Client: The site on this eukaryotic CENP-V/GFA domain-containing protein mixes hydrophobic strand residues with serines, charged side chains and exposed backbone. How does a nanobody cover the greasy parts while satisfying the polar ones?

The target is: MESELILHEGGCHCGKIKWRVKASTSVVAWSCNCTDCSMRGNVHFIVPSSNFELLDDSKHFITTYTFGTRTAKHTFCKVCGITSFYIPRSNPDGVAVSVKCVKSGTLDHVEVKSYDGQNWEMSHKKTGIASFSKE

The starting nanobody is: EVQLVESGGGLVQPGGSLTLSCAASGFTFSTSRMAWYRQAPGKKRELVAGVFSGGLTIYMDSVKGRFTISRDNAKNSVYLQMNSLRAEDTAVYYCAASRFDDRRRLLLYWGQGTLVTVSS

Predicted complex (target, then binder):
Amino acid sequence: MESELILHEGGCHCGKIKWRVKASTSVVAWSCNCTDCSMRGNVHFIVPSSNFELLDDSKHFITTYTFGTRTAKHTFCKVCGITSFYIPRSNPDGVAVSVKCVKSGTLDHVEVKSYDGQNWEMSHKKTGIASFSKE
Amino acid sequence: EVQLVESGGGLVQPGGSLTLSCAASGFTFSTSRMAWYRQAPGKKRELVAGVFSGGLTIYMDSVKGRFTISRDNAKNSVYLQMNSLRAEDTAVYYCAASRFDDRRRLLLYWGQGTLVTVSS
């Protein structure tokens, strides 16, 4: 599996948050219909946390928002407001990477799947989403 | 020569606390993701907690609220504070580091492990 993975780079709009992620050129991305995700417009793919690296001084520009059970960590740039990655409730061992924040040239195909966040327990079981962050 | 040296393991009663430490050398610690993994007898090694170079932390659900990961970049050290320990936390705990090298490869490093036994 690792022999099929390549390096993708990305970050927020203003460039203050930068990261690298090891992933396939073809990814499954998730679109959740929960109220926060709908307002945010999240479409993200999930990787194991070991495959994700924050670069440079990114730490100085990350704001973390949590709500409800405080399970998910919604990280966004304090300068431009972009959520280029976050720590999803569905995958506590992983990182959710925004498809639109990946630097062009390395993603070939994105298959978008729906996640029914309003029926979270059933969707977590049914979709098999947990497997996408397993090492 | 990368080294990750764990310490602080031992025997503790249920409900007790332990602090694990990991001293790192031979790589750029401040830019690496650090993590604790554990392996119970007969089971696969599993992530317990991680901390990214920026201080952002992650926890598995089974330890959230009981364990706290932290890092000290000045001391090249990562810690795991374990509170409210349970028998199911019995395992060998491993310090781990991950980073990309200058050839764009993902590198993973492991310590030798330290045993934590939770028993009455």
């Amino acid at each position: 599996m690792e022999s099929e993975l390549i390096l993708h780079e990305g970050g927020c709009h203003c460039g203050k948050i930068k990261w690298r992620v090891k992933a396939s050129t073809s990814v499954v991305a998730w679109s959740c219909n929960c109220t926060d995700c709908s307002m945010r417009g999240n479409v993200h793919f999930i990787v194991p946390s070991s495959n994700f690296e924050l670069l440079d001084d990114s730490k100085h520009f990350i704001t973390t928002y949590t709500f409800g059970t405080r399970t998910a960590k919604h990280t966004f740039c304090k300068v431009c407001g972009i959520t280029s990655f976050y720590i999803p409730r569905s995958n506590p061992d992983g990182v959710a990477v925004s498809v639109k924040c990946v630097k062009s040239g390395t993603l070939d195909h994105v298959e978008v799947k729906s996640y029914d966040g309003q029926n979270w327990e059933m969707s977590h079981k049914k979709t098999g989403i947990a497997s996408f962050s397993k090492e | 020569e990368v080294q990750l040296v764990e310490s602080g393991g031992g025997l503790v009663q249920p409900g007790g606390s332990l602090t694990l430490s990991c001293a790192a050398s031979g790589f750029t610690f401040s830019t690496s993701r650090m993590a604790w993994y554990r392996q119970a007898p007969g089971k696969k090694r599993e992530l317990v907690a991680g901390v990214f170079s920026g201080g952002l932390t992650i926890y598995m659900d089974s330890v959230k609220g009981r364990f706290t990961i932290s890092r000290d970049n000045a001391k090249n050290s990562v810690y795991l504070q374990m509170n409210s320990l349970r028998a199911e936390d019995t395992a060998v705990y491993y310090c781990a580091a991950s980073r990309f090298d200058d050839r764009r490869r993902l590198l993973l490093y492991w310590g030798q492990g330290t045993l934590v036994t939770v028993s009455s």

Consultant: We can weigh each substitution against the best design so far. All structures and outcomes here are computed predictions about the interface, not measurements. Numbering is sequential along each chain rather than by an antibody scheme.

Client: The first round is Ser98Phe in CDR3, where the serine rests against target Ser50. What happens?

Consultant: Predicted binding is far weaker, and no reliable pose emerges. A phenyl ring probably needs more room than this spot offers.

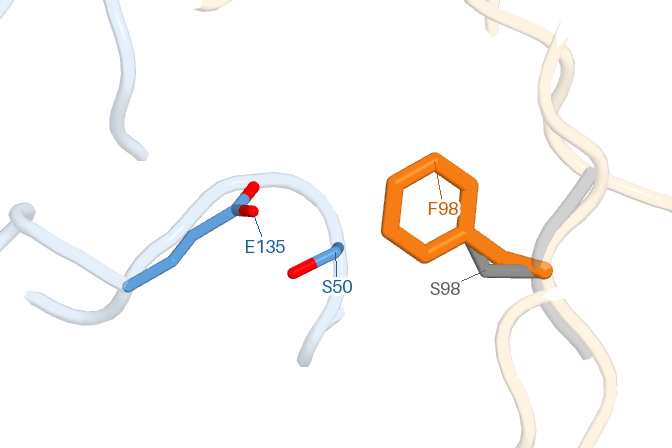
Ser98Phe overlaid on the earlier pose near target Ser50 and Glu135, with the old side chain gray, the new one orange and target residues blue. Here and below, any dashes link polar atoms that lie close in one sampled model; the text goes by what most predictions agree on, which may be fewer bonds.

Client: What about Arg33Ser? This CDR1 arginine hydrogen-bonds to target Ser49, including its backbone, and lies against Ser50.

Consultant: It is predicted to be strongly deleterious, leaving the binding mode uncertain. Serine can form hydrogen bonds, but is likely too short to reach these partners.

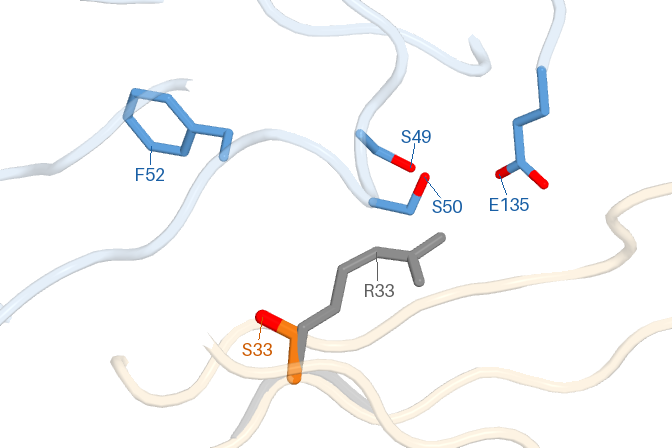
Arg33Ser overlaid on the earlier pose near target Ser49 and Ser50.

Client: Next is Phe52Leu + Leu56Tyr in CDR2. Binder Phe52 touches target Ser49, Phe52, Leu54 and Val95, while binder Leu56 meets target Thr75 and Phe85.

Consultant: The pair gives much weaker predicted binding. There is no dependable structure to inspect, and this round alone cannot apportion the blame.

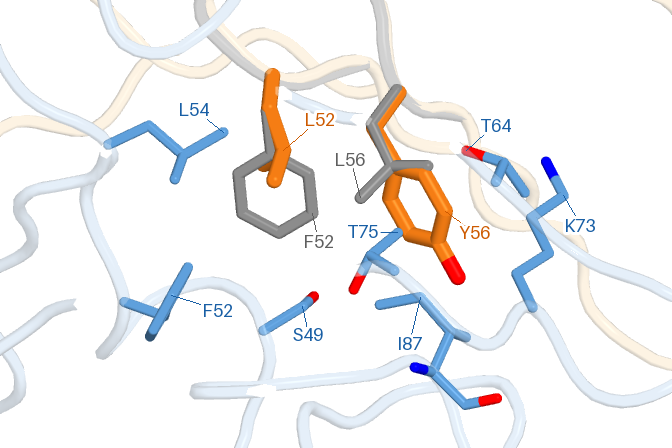
Phe52Leu + Leu56Tyr overlaid on the earlier pose near target Phe52, Leu54 and Thr75.

Client: And Leu56Asp + Tyr59Arg? That changes the same leucine, plus a CDR2 tyrosine that only grazes target Pro92.

Consultant: Predicted binding falls sharply, and the nanobody has no clear placement. Burying a carboxylate near target Phe85 could be costly, although the arginine may also contribute.

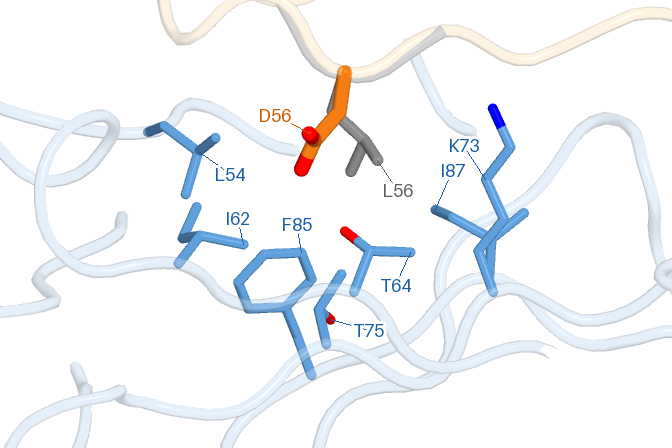
Leu56Asp overlaid on the earlier pose near target Thr75, Phe85 and Ile87.

Client: What does Phe52Val do alone, replacing the ring beside target Phe52 and Leu54?

Consultant: It is predicted to be highly deleterious, with no trustworthy pose. Valine remains hydrophobic but presumably leaves much of the ring's space empty.

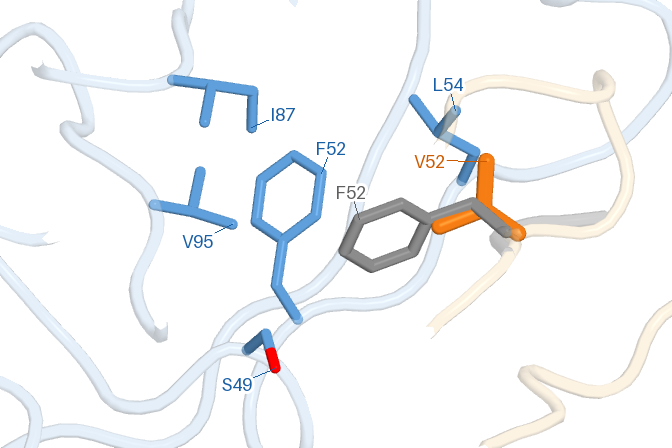
Phe52Val overlaid on the earlier pose near target Phe52, Leu54 and Val95.

Client: How does Phe52Ile fare against those same neighbours?

Consultant: Again predicted binding is far weaker and the complex unresolved. An extra carbon is no rescue, suggesting that the flat aromatic shape matters.

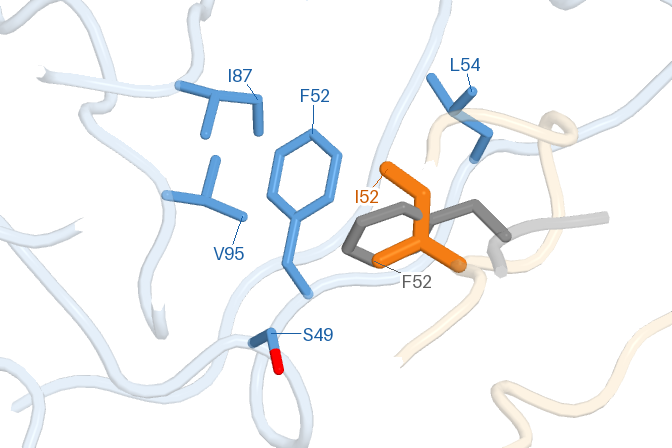
Phe52Ile near target Phe52, Leu54 and Val95.

Client: Then comes Arg104His in CDR3, where the arginine leans on target Leu7.

Consultant: This is predicted to be neutral and is not carried forward. Histidine keeps the Leu7 contact and its backbone hydrogen-bonds to target Lys22, while binder Lys64 loses its bond to the backbone of target Arg70. Either side chain seems able to cover that leucine.

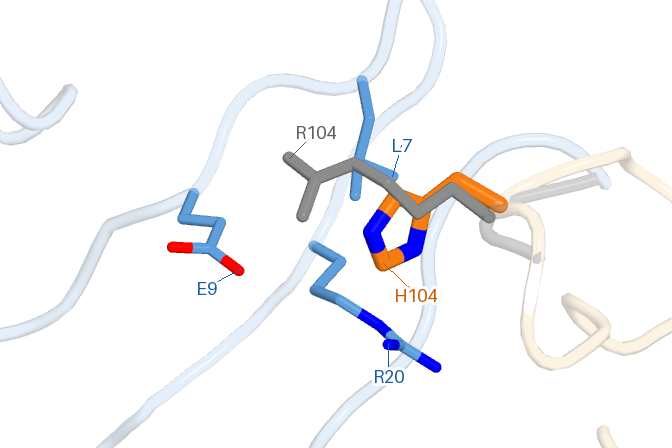
Arg104His near target Leu7, Glu9 and Arg20.

Client: What of Arg33Val, at the arginine that bonds to target Ser49?

Consultant: Much weaker binding is predicted, without a settled pose. Like serine, valine lacks arginine's reach and guanidinium group, which plausibly explains both results. The starting sequence remains the best design so far.

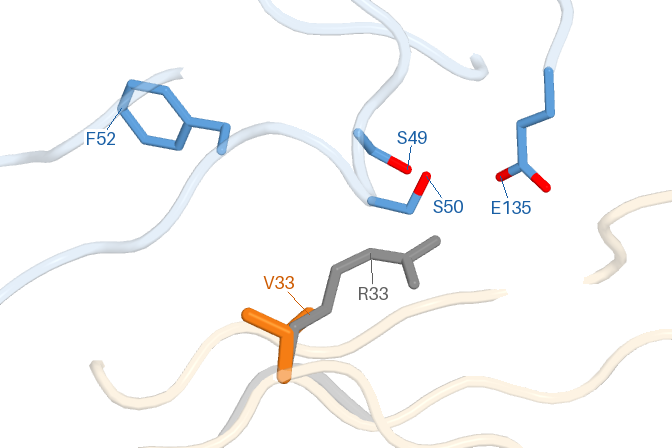
Arg33Val overlaid on the earlier pose near target Ser49 and Ser50.

Client: And Leu56Phe, at the leucine touching target Thr75 and Phe85?

Consultant: It is predicted to be beneficial and gives the new best design so far. The ring keeps those contacts and adds target Leu54, Ile62 and Ile87, apparently filling the hydrophobic patch more fully. Elsewhere, the backbone of binder Arg104 gains a hydrogen bond to target Lys22, binder Phe52 loses contact with target Ser49 and Val95, and binder Thr57 loses its side-chain bond to target Lys73.

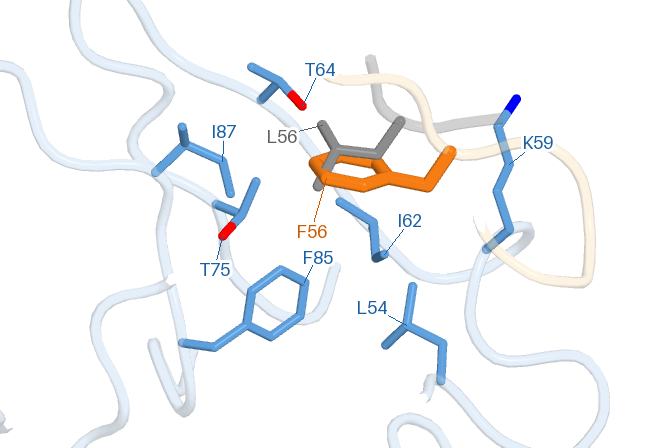
Leu56Phe among target Leu54, Ile62, Thr75, Phe85 and Ile87.

Client: With Phe56 in place, what about Ser53Met + Gly55Lys? These CDR2 residues just brush target Leu54 and Lys59, respectively.

Consultant: Together they are predicted to be severely deleterious, and no convincing complex forms. The old contacts explain little. Methionine might crowd the loop, or the new lysine might strain it or repel target Lys59.

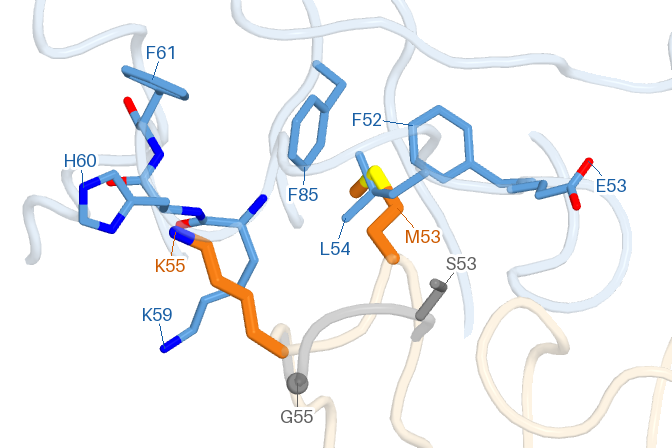
Ser53Met + Gly55Lys overlaid on the earlier pose near target Leu54 and Lys59.

Client: Next is Arg33Val + Leu106Gly. The arginine still bonds to target Ser49, and the CDR3 leucine now sits against target Lys22 and Asn51.

Consultant: Predicted binding is far weaker, with no reliable arrangement. Arg33Val is already damaging alone in the starting design, so the glycine's share is unknown.

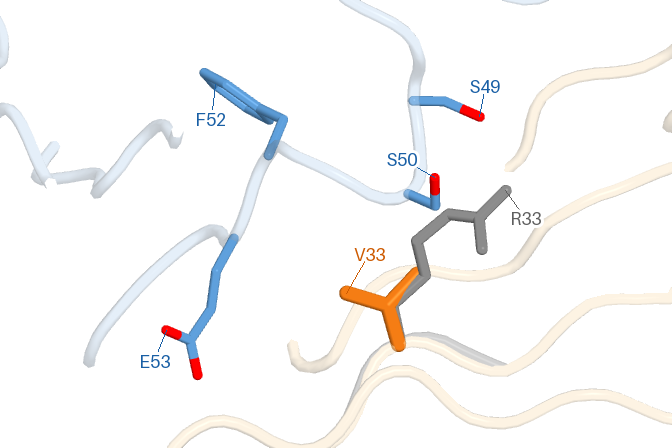
Arg33Val overlaid on the earlier pose near target Ser49, Ser50 and Glu53.

Client: How about Phe52Tyr + Leu108His? Binder Phe52 now contacts target Phe52 and Leu54, while Leu108 in CDR3 hardly reaches target Ser50.

Consultant: Predicted binding is much stronger, and both substitutions join the best design so far. Tyr52 keeps the ring's contacts, touches target Ser49 and hydrogen-bonds to its backbone. His108 only skims target Ser50 and Asn51, and binder Phe56 gains contact with target Lys59. The new hydrogen bond is an attractive explanation, but neither substitution is tested alone.

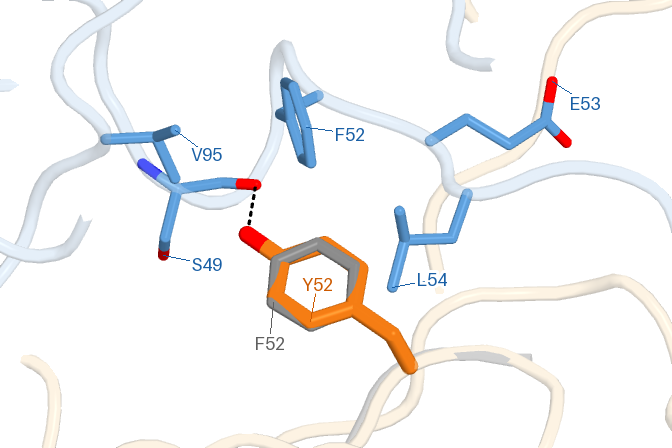
Phe52Tyr near target Ser49, Phe52 and Leu54.

Client: What does Phe56Tyr do? That ring lies among target Leu54, Lys59, Ile62, Thr75, Phe85 and Ile87.

Consultant: It is predicted to be strongly deleterious. Tyrosine keeps target Leu54, Lys59 and Ile62 but loses Thr75, Phe85 and Ile87. Binder Tyr52 trades packing against target Ser49 for Glu53, and the backbone of binder Gly55 bonds to target Lys59. The hydroxyl is probably hard to bury in this patch and displaces the ring, so Phe56 stays.

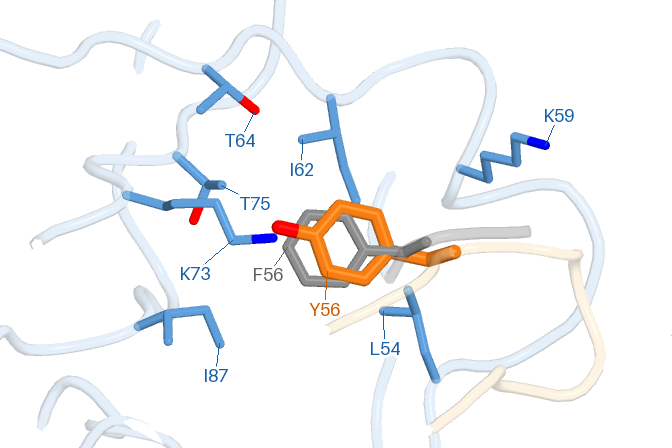
Phe56Tyr near target Leu54, Lys59, Ile62 and Ile87.

Client: And Tyr52Phe + Phe56Leu? This restores the starting residues at the Ser49 backbone bond and the hydrophobic patch of the target, while keeping binder His108.

Consultant: Predicted binding is weaker, so the pair is not kept. Binder Phe52 touches target Ser49, Phe52 and Val95 without the hydrogen bond, and Leu56 packs against just target Phe85 and Ile87. Binder Ser53 and Thr57 regain bonds to target Leu54 and Lys73, respectively, but apparently cannot compensate. This supports Tyr52 and Phe56 as a pair without separating them.

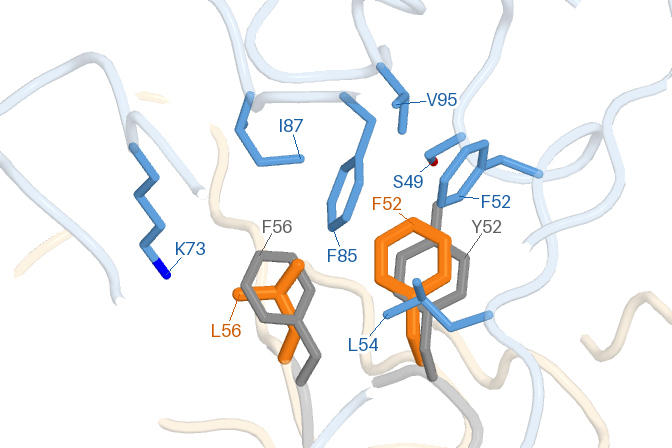
Tyr52Phe + Phe56Leu near target Ser49, Phe52, Phe85 and Ile87.

Client: What about Tyr52Leu, where the tyrosine bonds to target Ser49 and rests on target Phe52 and Leu54?

Consultant: Predicted binding drops steeply, and the pose becomes uncertain. Leucine has neither ring nor hydroxyl, and the result fits the aromatic preference suggested by valine and isoleucine.

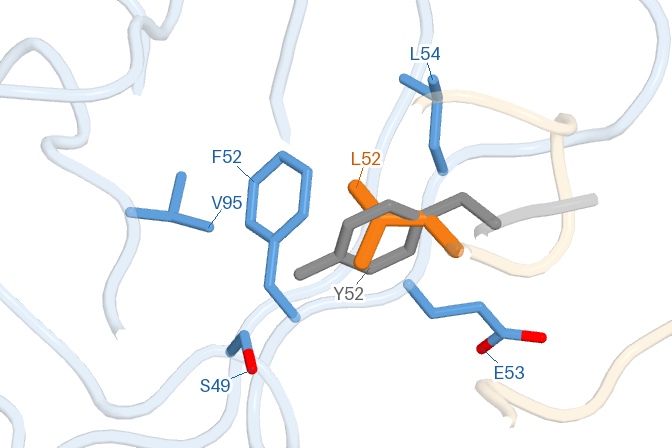
Tyr52Leu near target Ser49, Phe52 and Leu54.

Client: And Tyr52Val + Ser98Asn? The tyrosine has those same contacts, and binder Ser98 now hydrogen-bonds to the backbone of target Ser50.

Consultant: The combination is predicted to be highly deleterious, with no credible placement. Losing the ring could be enough, so asparagine's own effect remains open.

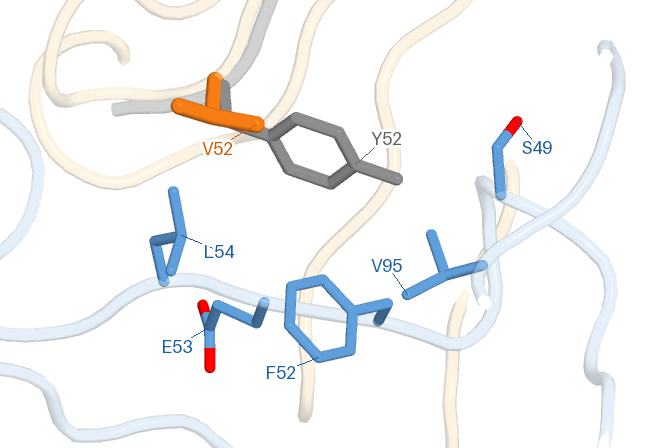
Tyr52Val overlaid on the earlier pose near target Ser49, Phe52 and Leu54.

Client: Which design comes out best overall?

Consultant: The one carrying Phe52Tyr + Leu56Phe + Leu108His. Its predicted binding is far stronger than the starting design's, and its interface is modelled with confidence.

Its sequence is: EVQLVESGGGLVQPGGSLTLSCAASGFTFSTSRMAWYRQAPGKKRELVAGVYSGGFTIYMDSVKGRFTISRDNAKNSVYLQMNSLRAEDTAVYYCAASRFDDRRRLLHYWGQGTLVTVSS

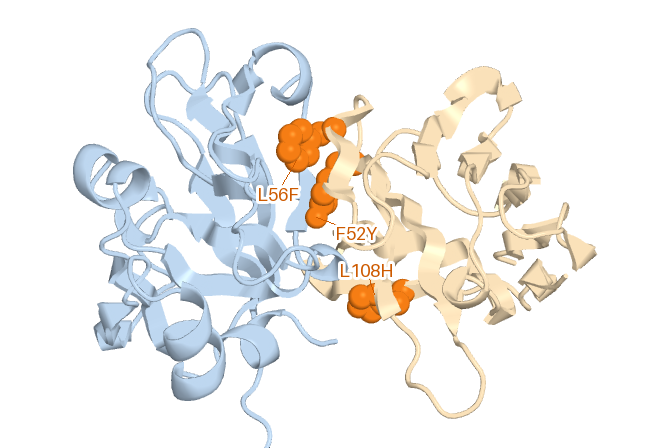
The whole final complex, with the target pale blue, the binder pale orange and side chains that differ from the start as orange spheres.

Client: So what does this target want from a binder?

Consultant: The predictions favor two different aromatic residues in CDR2. At position 52, tyrosine lies against target Phe52 and Leu54 and finds a hydrogen-bond partner in the backbone of target Ser49. At position 56, phenylalanine spans the hydrophobic patch around target Ile62, Phe85 and Ile87. They also favor the long, polar Arg33 reaching target Ser49, and probably a small residue such as serine at 98.

Binder Phe100 covers the strands around target Leu7 and Val21, and framework Tyr37 bonds to target Glu135, though neither is tested. Position 104 accepts arginine or histidine, and the value of His108 is unresolved. The predictions argue against aliphatic side chains at 52, tyrosine and possibly a charge at 56, short residues at 33, and a bulky ring at 98.